Interviewer: The target is a gamma-glutamylcyclotransferase AIG2-like domain-containing protein from Pseudomonadota, possibly just one domain of it. The site spans strands and loops, and the binder is a nanobody, numbered sequentially along its chain.

Target: MRIQYLFVYGSLKPGEKAHHYFDQIQGIWCDAYCFGNWIDDIDIGYPIISLDTNGEKIEGKLFHSNQLQNIIKEIDQYEGEEYKRVITKIHLNNGSSVKAFIYEKKR

Starting nanobody: EVQLVESGGGVVQPGGSLRLSCAASGFTFSSYAMYWYRQAAGIERELIAAIYVGGLAGYVDSVKGRFTISRDNSENTMYLQMNSLRAEDTGLYYCATNEYVDDEGVRTYWGQGTLVTVSS

Structure prediction before any mutation:
């Protein structure tokens, strides 16, 4: 069974520069959050975090689709060398949680 | 054993309404998110609606405003109210739930499906 959730907190969000990757498939968007630390790296020039259960609340959007695998490799290429895709617990605002892909700082 | 049984499908004209039910047993229904999927001929099964623990609902754009998902935890039943039906809504409708098995494993339980045909 494949992970069907992707949490985004930057340019992939609805209304943002890279959101068009999601036009290819149907899915459900909702508000969600994780915990981590924003990385202040001037050379990156776009939002990036490291996951940390003791970090700050990172608000973003959660995408759910059973077709996520159809676009995930294109998103991997878009995120490039500065990000790695990992699986983590993502919290919904009603107190429930899901396992989702997220892109965090590669190191 | 986990069992999901859909009902309420049928033949309707465009613009009509149907209410689907998903009766669940074999697990603690109130602790799990529940989902509706649909499958048109020749197309893979697609997620269309979700209802999370605590009652938060979500929909894909193609059904938003026309379909309403709900749940009754005392009856272990999820519903899909479908209004303003269109020909493209024709298909098999499945209810589903997911169970985490380990850190990376998810097991999906499916019902048998109920057929919705929208024809003029």
């Amino acid at each position: 069974m494949r992970i069907q959730y992707l949490f985004v907190y930057g340019s992939l969000k609805p209304g943002e520069k890279a959101h068009h990757y999601f036009d290819q498939i149907q899915g459900i968007w909702c508000d969600a959050y994780c915990f981590g630390n924003w990385i202040d790296d001037i050379d990156i020039g776009y939002p990036i975090i490291s996951l940390d259960t003791n970090g700050e609340k990172i608000e973003g959007k959660l995408f759910h689709s059973n077709q996520l695998q159809n676009i995930i490799k294109e998103i991997d290429q878009y995120e490039g060398e500065e990000y790695k895709r990992v699986i983590t617990k993502i919290h919904l605002n009603n107190g429930s949680s899901v396992k989702a892909f997220i892109y965090e700082k590669k190191r | 054993e986990v069992q999901l049984v859909e009902s309420g499908g049928g033949v309707v004209q465009p613009g009509g309404s149907l209410r689907l039910s998903c009766a669940a047993s074999g697990f603690t229904f109130s602790s799990y998110a529940m989902y509706w999927y649909r499958q048109a001929a020749g197309i893979e099964r697609e997620l269309i609606a979700a209802i999370y623990v605590g009652g938060l609902a979500g929909y894909v754009d193609s059904v938003k405003g026309r379909f309403t998902i709900s749940r009754d935890n005392s009856e272990n039943t999820m519903y899909l109210q479908m209004n303003s039906l269109r020909a493209e809504d024709t298909g098999l409708y499945y209810c589903a739930t997911n169970e985490y098995v380990d850190d990376e494993g998810v097991r999906t339980y499916w019902g048998q499906g109920t057929l919705v045909t929208v024809s003029s």

How do they meet?

Designer: Every structure and binding effect here is computed, and none is measured. The nanobody's framework lies against target Gln4, Gln26, Ile28, His64 and Asn66. Among its binding loops, CDR1 meets target Tyr5 and His64, CDR2 meets Leu92 and Asn94, and CDR3 reaches Ile87, Val98 and Lys99. Each variant is compared with the reference, the best design so far.

Interviewer: What do Val53→Leu and Gly54→Leu do in CDR2?

Designer: Predicted affinity falls, so the starting design remains the reference. There, binder Val53 makes a backbone hydrogen bond to target Asn94, which Gly54 grazes. The leucines may crowd this spot, but the variant has no reliable pose to show it.

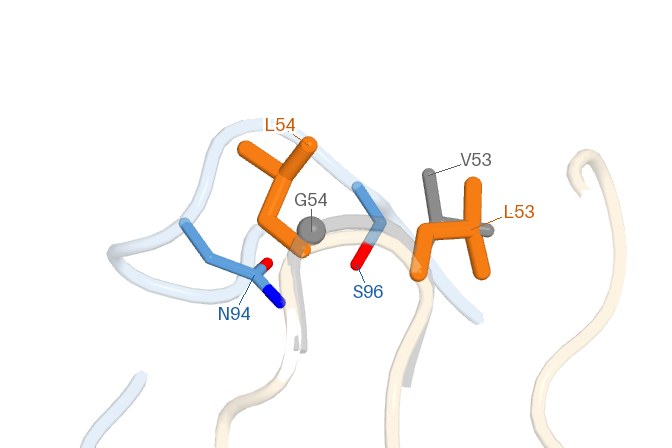
Val53→Leu and Gly54→Leu, with old side chains gray, new ones orange, and target Asn94 and Ser96 blue. Only one of the repeated predictions is pictured each time, with dashes for its possible hydrogen bonds; only those that persist from model to model count as bonds in the text.

Interviewer: And Tyr100→Gln with Gly105→Tyr, in CDR3?

Designer: Predicted affinity rises sharply, and both are carried forward. Binder position 100 gives up its packing against target Val98, while 105, previously without a steady partner, now rests on target Met1 and Arg2. CDR2 also gains contacts with target Tyr5, Leu92 and Ser96. The new ring plausibly adds useful surface, though this pair cannot apportion the credit.

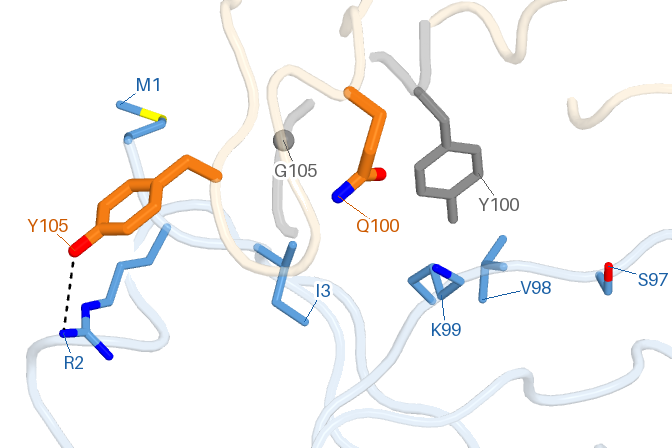
Tyr100→Gln and Gly105→Tyr, with target Met1, Arg2, Ile3, Val98 and Lys99.

Interviewer: What about Val101→Leu in the same loop?

Designer: It is predicted to improve binding and joins the reference. Neither side chain holds a steady contact with the target. Elsewhere, binder Tyr52 gains packing against target Cys30, and binder Ser62 a hydrogen bond to target Gln26, so the effect may be indirect.

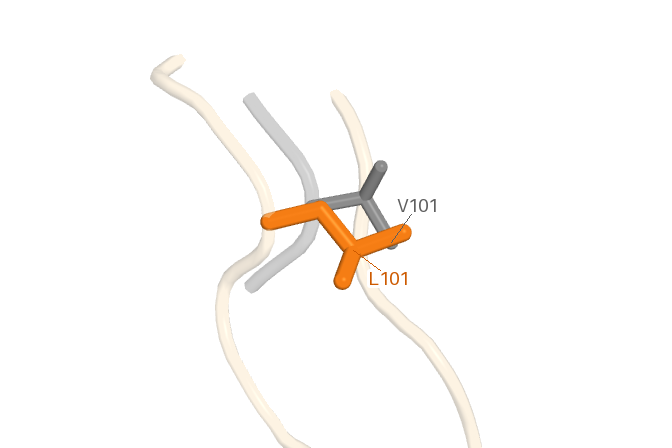
Val101→Leu, with no target residue near enough to draw.

Interviewer: How do Asn98→Tyr and Glu104→Asp fare, also in CDR3?

Designer: Predicted binding is greatly reduced. Binder Tyr98 hydrogen-bonds to target Gln4 and His64, where asparagine only brushes Gln4. But Asp104, while keeping the backbone bond with target Ile3, loses glutamate's salt bridge to Arg2 and its contact with Ile87. Being one carbon shorter, aspartate may lack the reach.

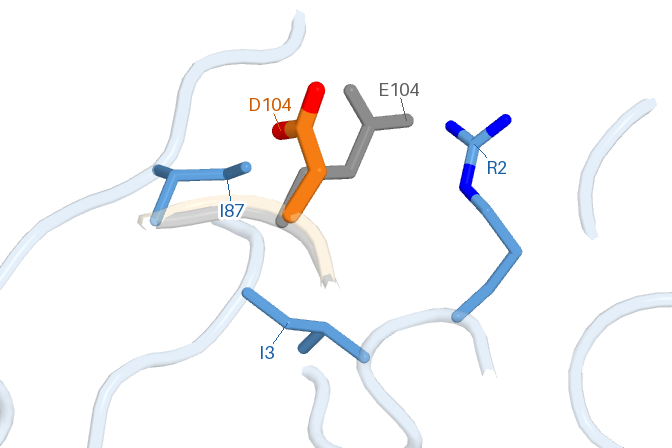
Glu104→Asp, with target Arg2, Ile3 and Ile87.

Interviewer: What follows from Tyr35→Thr in CDR1 and Tyr59→Met in CDR2?

Designer: This variant is predicted to bind more tightly and becomes the reference. Binder position 35 loses its hydrogen bond to target Tyr5 and most of its contact with His64, while 59 stays marginal near target Ile28. Binder Tyr52 now lies against His64 and hydrogen-bonds to it, perhaps using room the smaller threonine leaves.

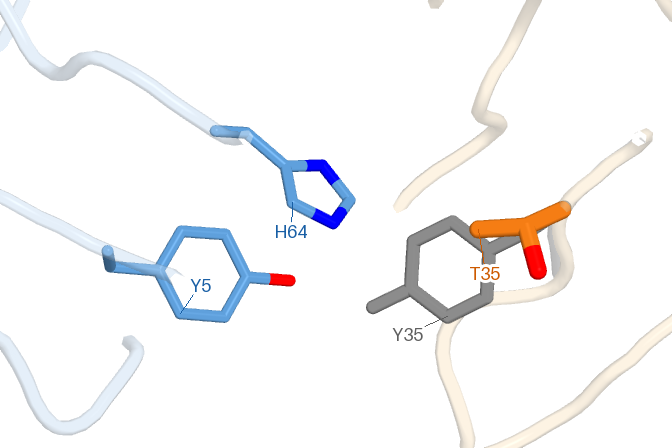
Tyr35→Thr, with target Tyr5 and His64.

Interviewer: And Gly58→Val in CDR2 with Gln100→Asn in CDR3?

Designer: The pair is computed to be highly unfavorable. In the reference, binder Gly58 only skims target Ile28, as Gln100 does target Ile3 and Lys99. Such faint contacts do not explain the loss, and the variant cannot be placed with confidence.

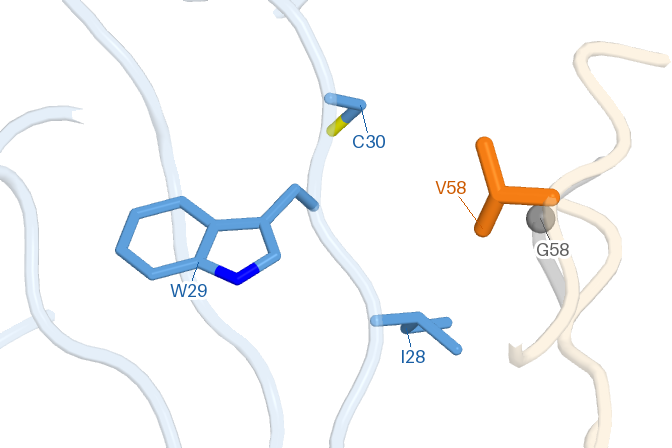
Gly58→Val, with target Ile28, Trp29 and Cys30.

Interviewer: What does Asn98→Asp do alone?

Designer: Predicted binding is essentially unchanged, and the reference keeps asparagine. Binder Asn98 by now hydrogen-bonds to target Gln4, whereas aspartate hardly meets it. Framework Val60 and Ser62 gain contacts with target Gln26, which may compensate.

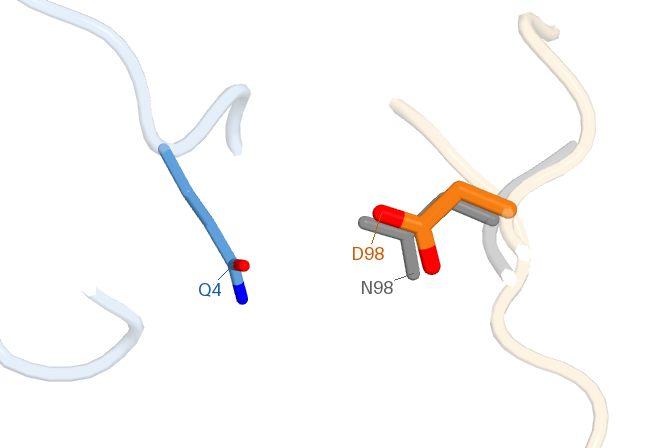
Asn98→Asp beside target Gln4.

Interviewer: And Val106→Ile, further along CDR3?

Designer: Predicted affinity holds about level, so valine stays. Both residues touch target Met1 and pair with it backbone to backbone. Isoleucine also reaches target Arg2, Ile3 and Gln4, but that wider contact brings no evident benefit.

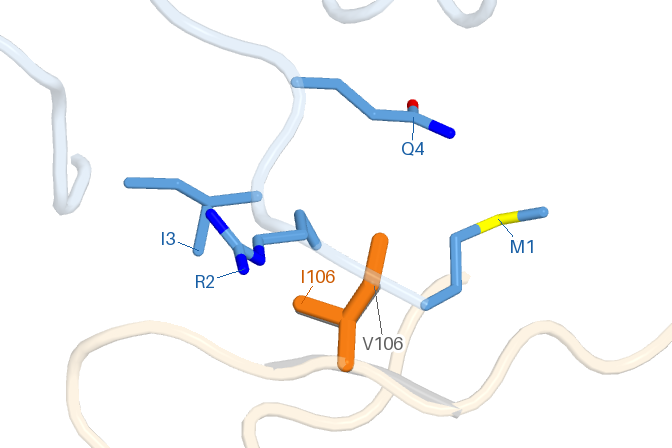
Val106→Ile, with target Met1, Arg2, Ile3 and Gln4.

Interviewer: What happens with Tyr105→Gly, which restores the starting residue?

Designer: It is predicted to impair binding. The ring's packing against target Met1 and Arg2 shrinks to a light touch on Met1, and binder Asp103 leaves target Ile87. This single replacement shows that Tyr105 contributes in its own right, probably by laying a broad surface against those long side chains.

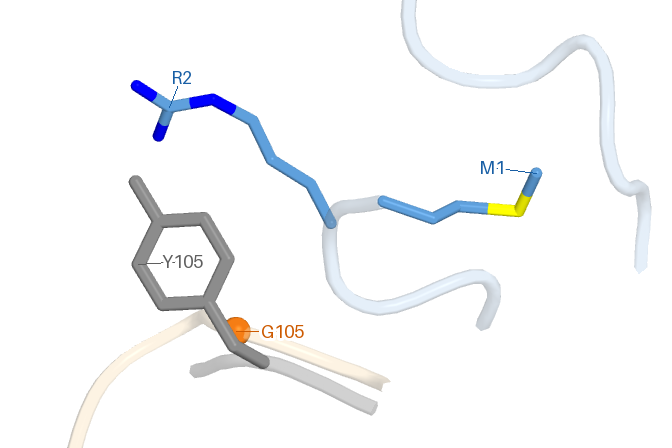
Tyr105→Gly, with target Met1 and Arg2.

Interviewer: How about Gly58→Asn together with Tyr105→Glu?

Designer: Predicted affinity falls steeply. Binder Asn58 gains packing against target Ile28 and a hydrogen bond to the backbone of Trp29. Glu105, however, scarcely reaches target Met1 and forms no salt bridge with Arg2, despite their opposite charges. Losing the ring probably accounts for part of the fall.

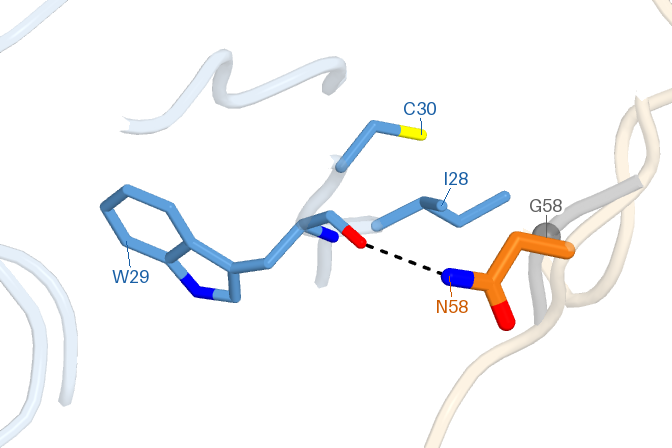
Gly58→Asn, with target Ile28, Trp29 and Cys30.

Interviewer: What comes of Val53→Trp with Glu104→Gln?

Designer: The variant is predicted to bind far more weakly. Binder Trp53 spreads over target Leu92, Ser96 and Val98, but drops valine's backbone bond to Ser96. Gln104 still touches target Ile87, yet loses the Arg2 salt bridge and the backbone bond with Ile3. Alongside the aspartate variant, this suggests that 104 needs both charge and length, though neither replacement is isolated.

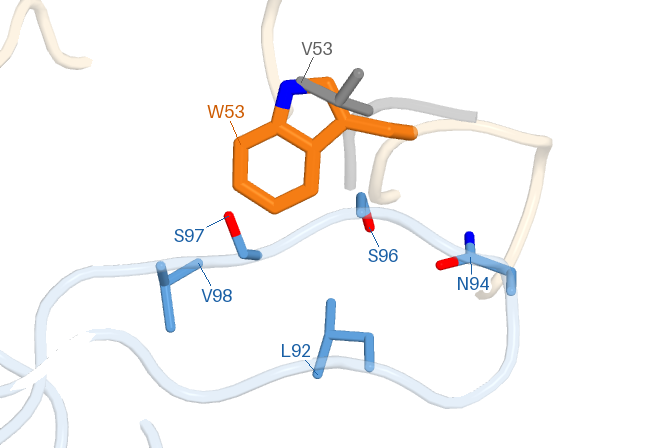
Val53→Trp, with target Leu92, Asn94, Ser96 and Val98.

Interviewer: And Gly54→Met in CDR2 with Thr108→Asn in CDR3?

Designer: Predicted binding is much reduced. Where the old residues only graze target Asn94 and Met1, the new ones settle against Gly95 and Met1, respectively. Binder Asp103 loses target Ile87, but the contacts do not clearly explain so large a drop.

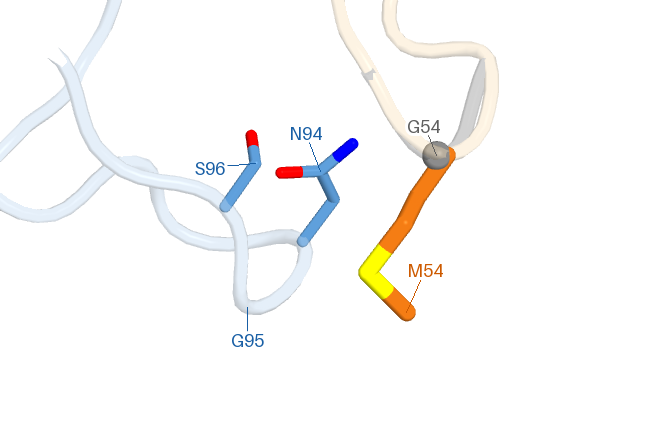
Gly54→Met, with target Asn94, Gly95 and Ser96.

Interviewer: What about Thr108→Asp by itself?

Designer: It is computed to be unfavorable. Locally, it merely trades a faint contact with target Met1 for one with Gln4. Binder Glu104, however, loses its hold on target Arg2, Ile3 and Ile87. The added negative charge may shift the loop, so that the cost appears several residues away.

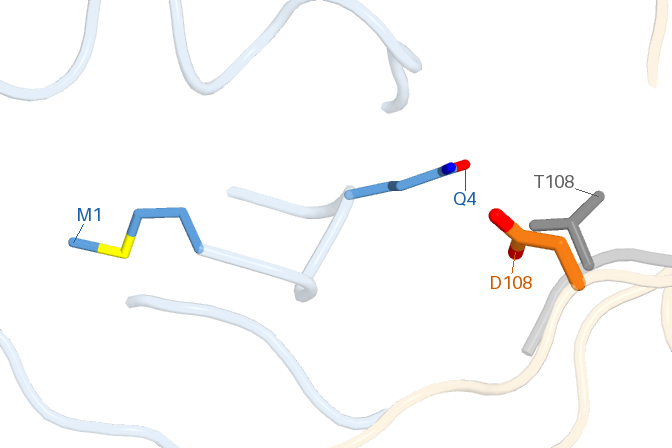
Thr108→Asp, with target Met1 and Gln4.

Interviewer: How do Gly54→Gln and Asn98→Ile compare with the reference?

Designer: Predicted affinity falls. Binder Gln54 only skirts target Asn94, Gly95 and Ser96, adding little over glycine. Nonpolar Ile98 cannot make asparagine's side-chain hydrogen bond and loses contact with target Gln4. Since Asn98→Asp gives up that bond at no clear cost, position 54 or the loss of polarity may matter more.

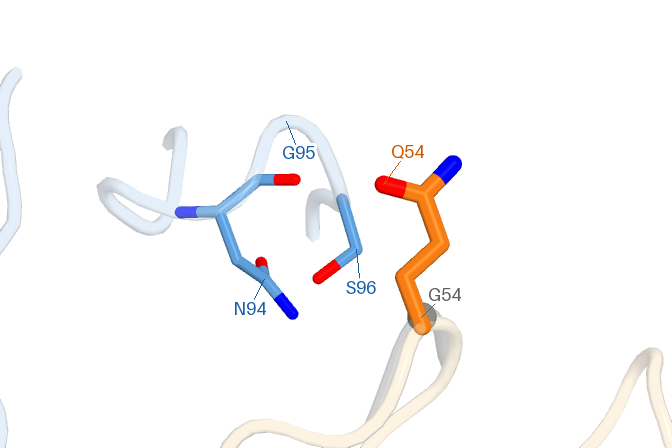
Gly54→Gln, with target Asn94, Gly95 and Ser96.

Interviewer: What of Tyr52→Leu in CDR2 with Asp103→Asn in CDR3?

Designer: Together they are predicted to impair binding severely, and no trustworthy pose emerges. In the reference, binder Tyr52 nestles among target Tyr5, Cys30, His64 and Leu92 and hydrogen-bonds to His64, while Asp103 forms a salt bridge with target Lys99. Leucine lacks the ring and hydroxyl, and asparagine lacks the charge, so either could be responsible.

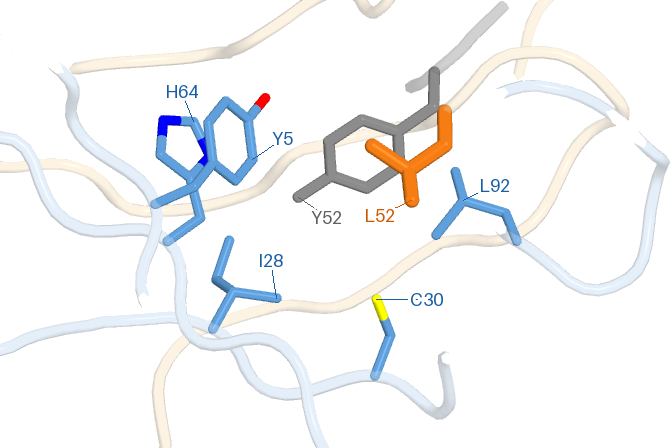
Tyr52→Leu, with target Tyr5, Ile28, Cys30, His64 and Leu92.

Interviewer: And Tyr52→Leu paired with Gly55→Asp, both in CDR2?

Designer: Predicted binding is again greatly reduced, and the pose is uncertain. Binder Gly55 has only a glancing contact with target Asn94. Asp103 is retained here, so suspicion falls on the shared loss of Tyr52, although each accompanying replacement could do its own harm.

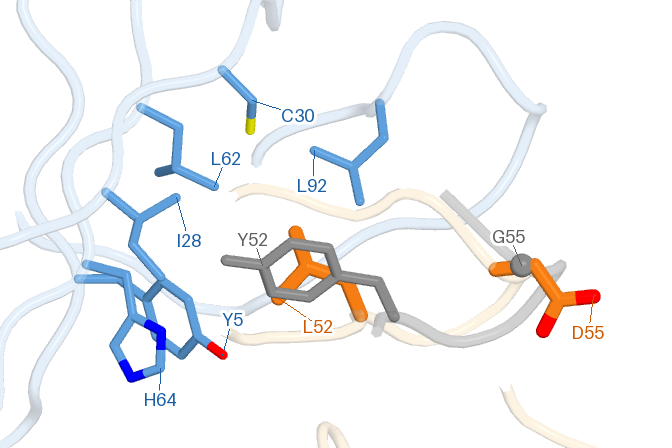
Tyr52→Leu and Gly55→Asp, with target Tyr5, Cys30, His64 and Leu92.

Interviewer: Which design is best overall?

Designer: The one carrying Tyr35→Thr, Tyr59→Met, Tyr100→Gln, Val101→Leu and Gly105→Tyr. It is predicted to bind far more tightly than the start, with a confidently modelled interface.

Final nanobody: EVQLVESGGGVVQPGGSLRLSCAASGFTFSSYAMTWYRQAAGIERELIAAIYVGGLAGMVDSVKGRFTISRDNSENTMYLQMNSLRAEDTGLYYCATNEQLDDEYVRTYWGQGTLVTVSS

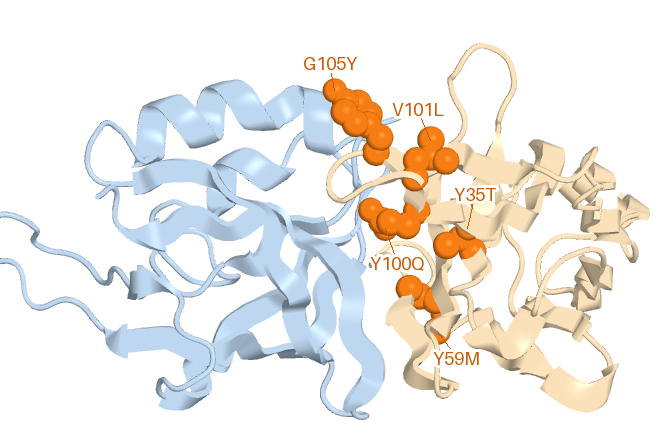
The final complex, with the target pale blue, the binder pale orange and side chains that differ from the start as orange spheres.

Interviewer: So what does this target want from a binder?

Designer: The predictions favor a CDR3 that follows the target's N-terminus. Aromatic Tyr105 covers target Met1 and Arg2, and valine or isoleucine at 106 pairs with the Met1 backbone. Acidic side chains appear to suit the nearby positive charges, with binder Glu104 reaching target Arg2 and binder Asp103 reaching target Lys99.

In CDR2, they favor Tyr52 among target Tyr5, Cys30, His64 and Leu92, possibly helped by a small residue at binder position 35, and compact Val53 beside target Asn94 and Ser96. Leucine is preferred to valine at binder position 101, and 98 accepts asparagine or aspartate. Framework Tyr37, Arg45, Glu46 and Leu47 also carry the interface, though no variant probes them.

The predictions argue against removing the ring at binder position 105 or placing aspartate at 108. Less firmly, because the evidence comes from paired replacements, they disfavor leucine at 52, shortening or neutralizing Glu104, and enlarging Val53 or the glycines at 54, 55 and 58.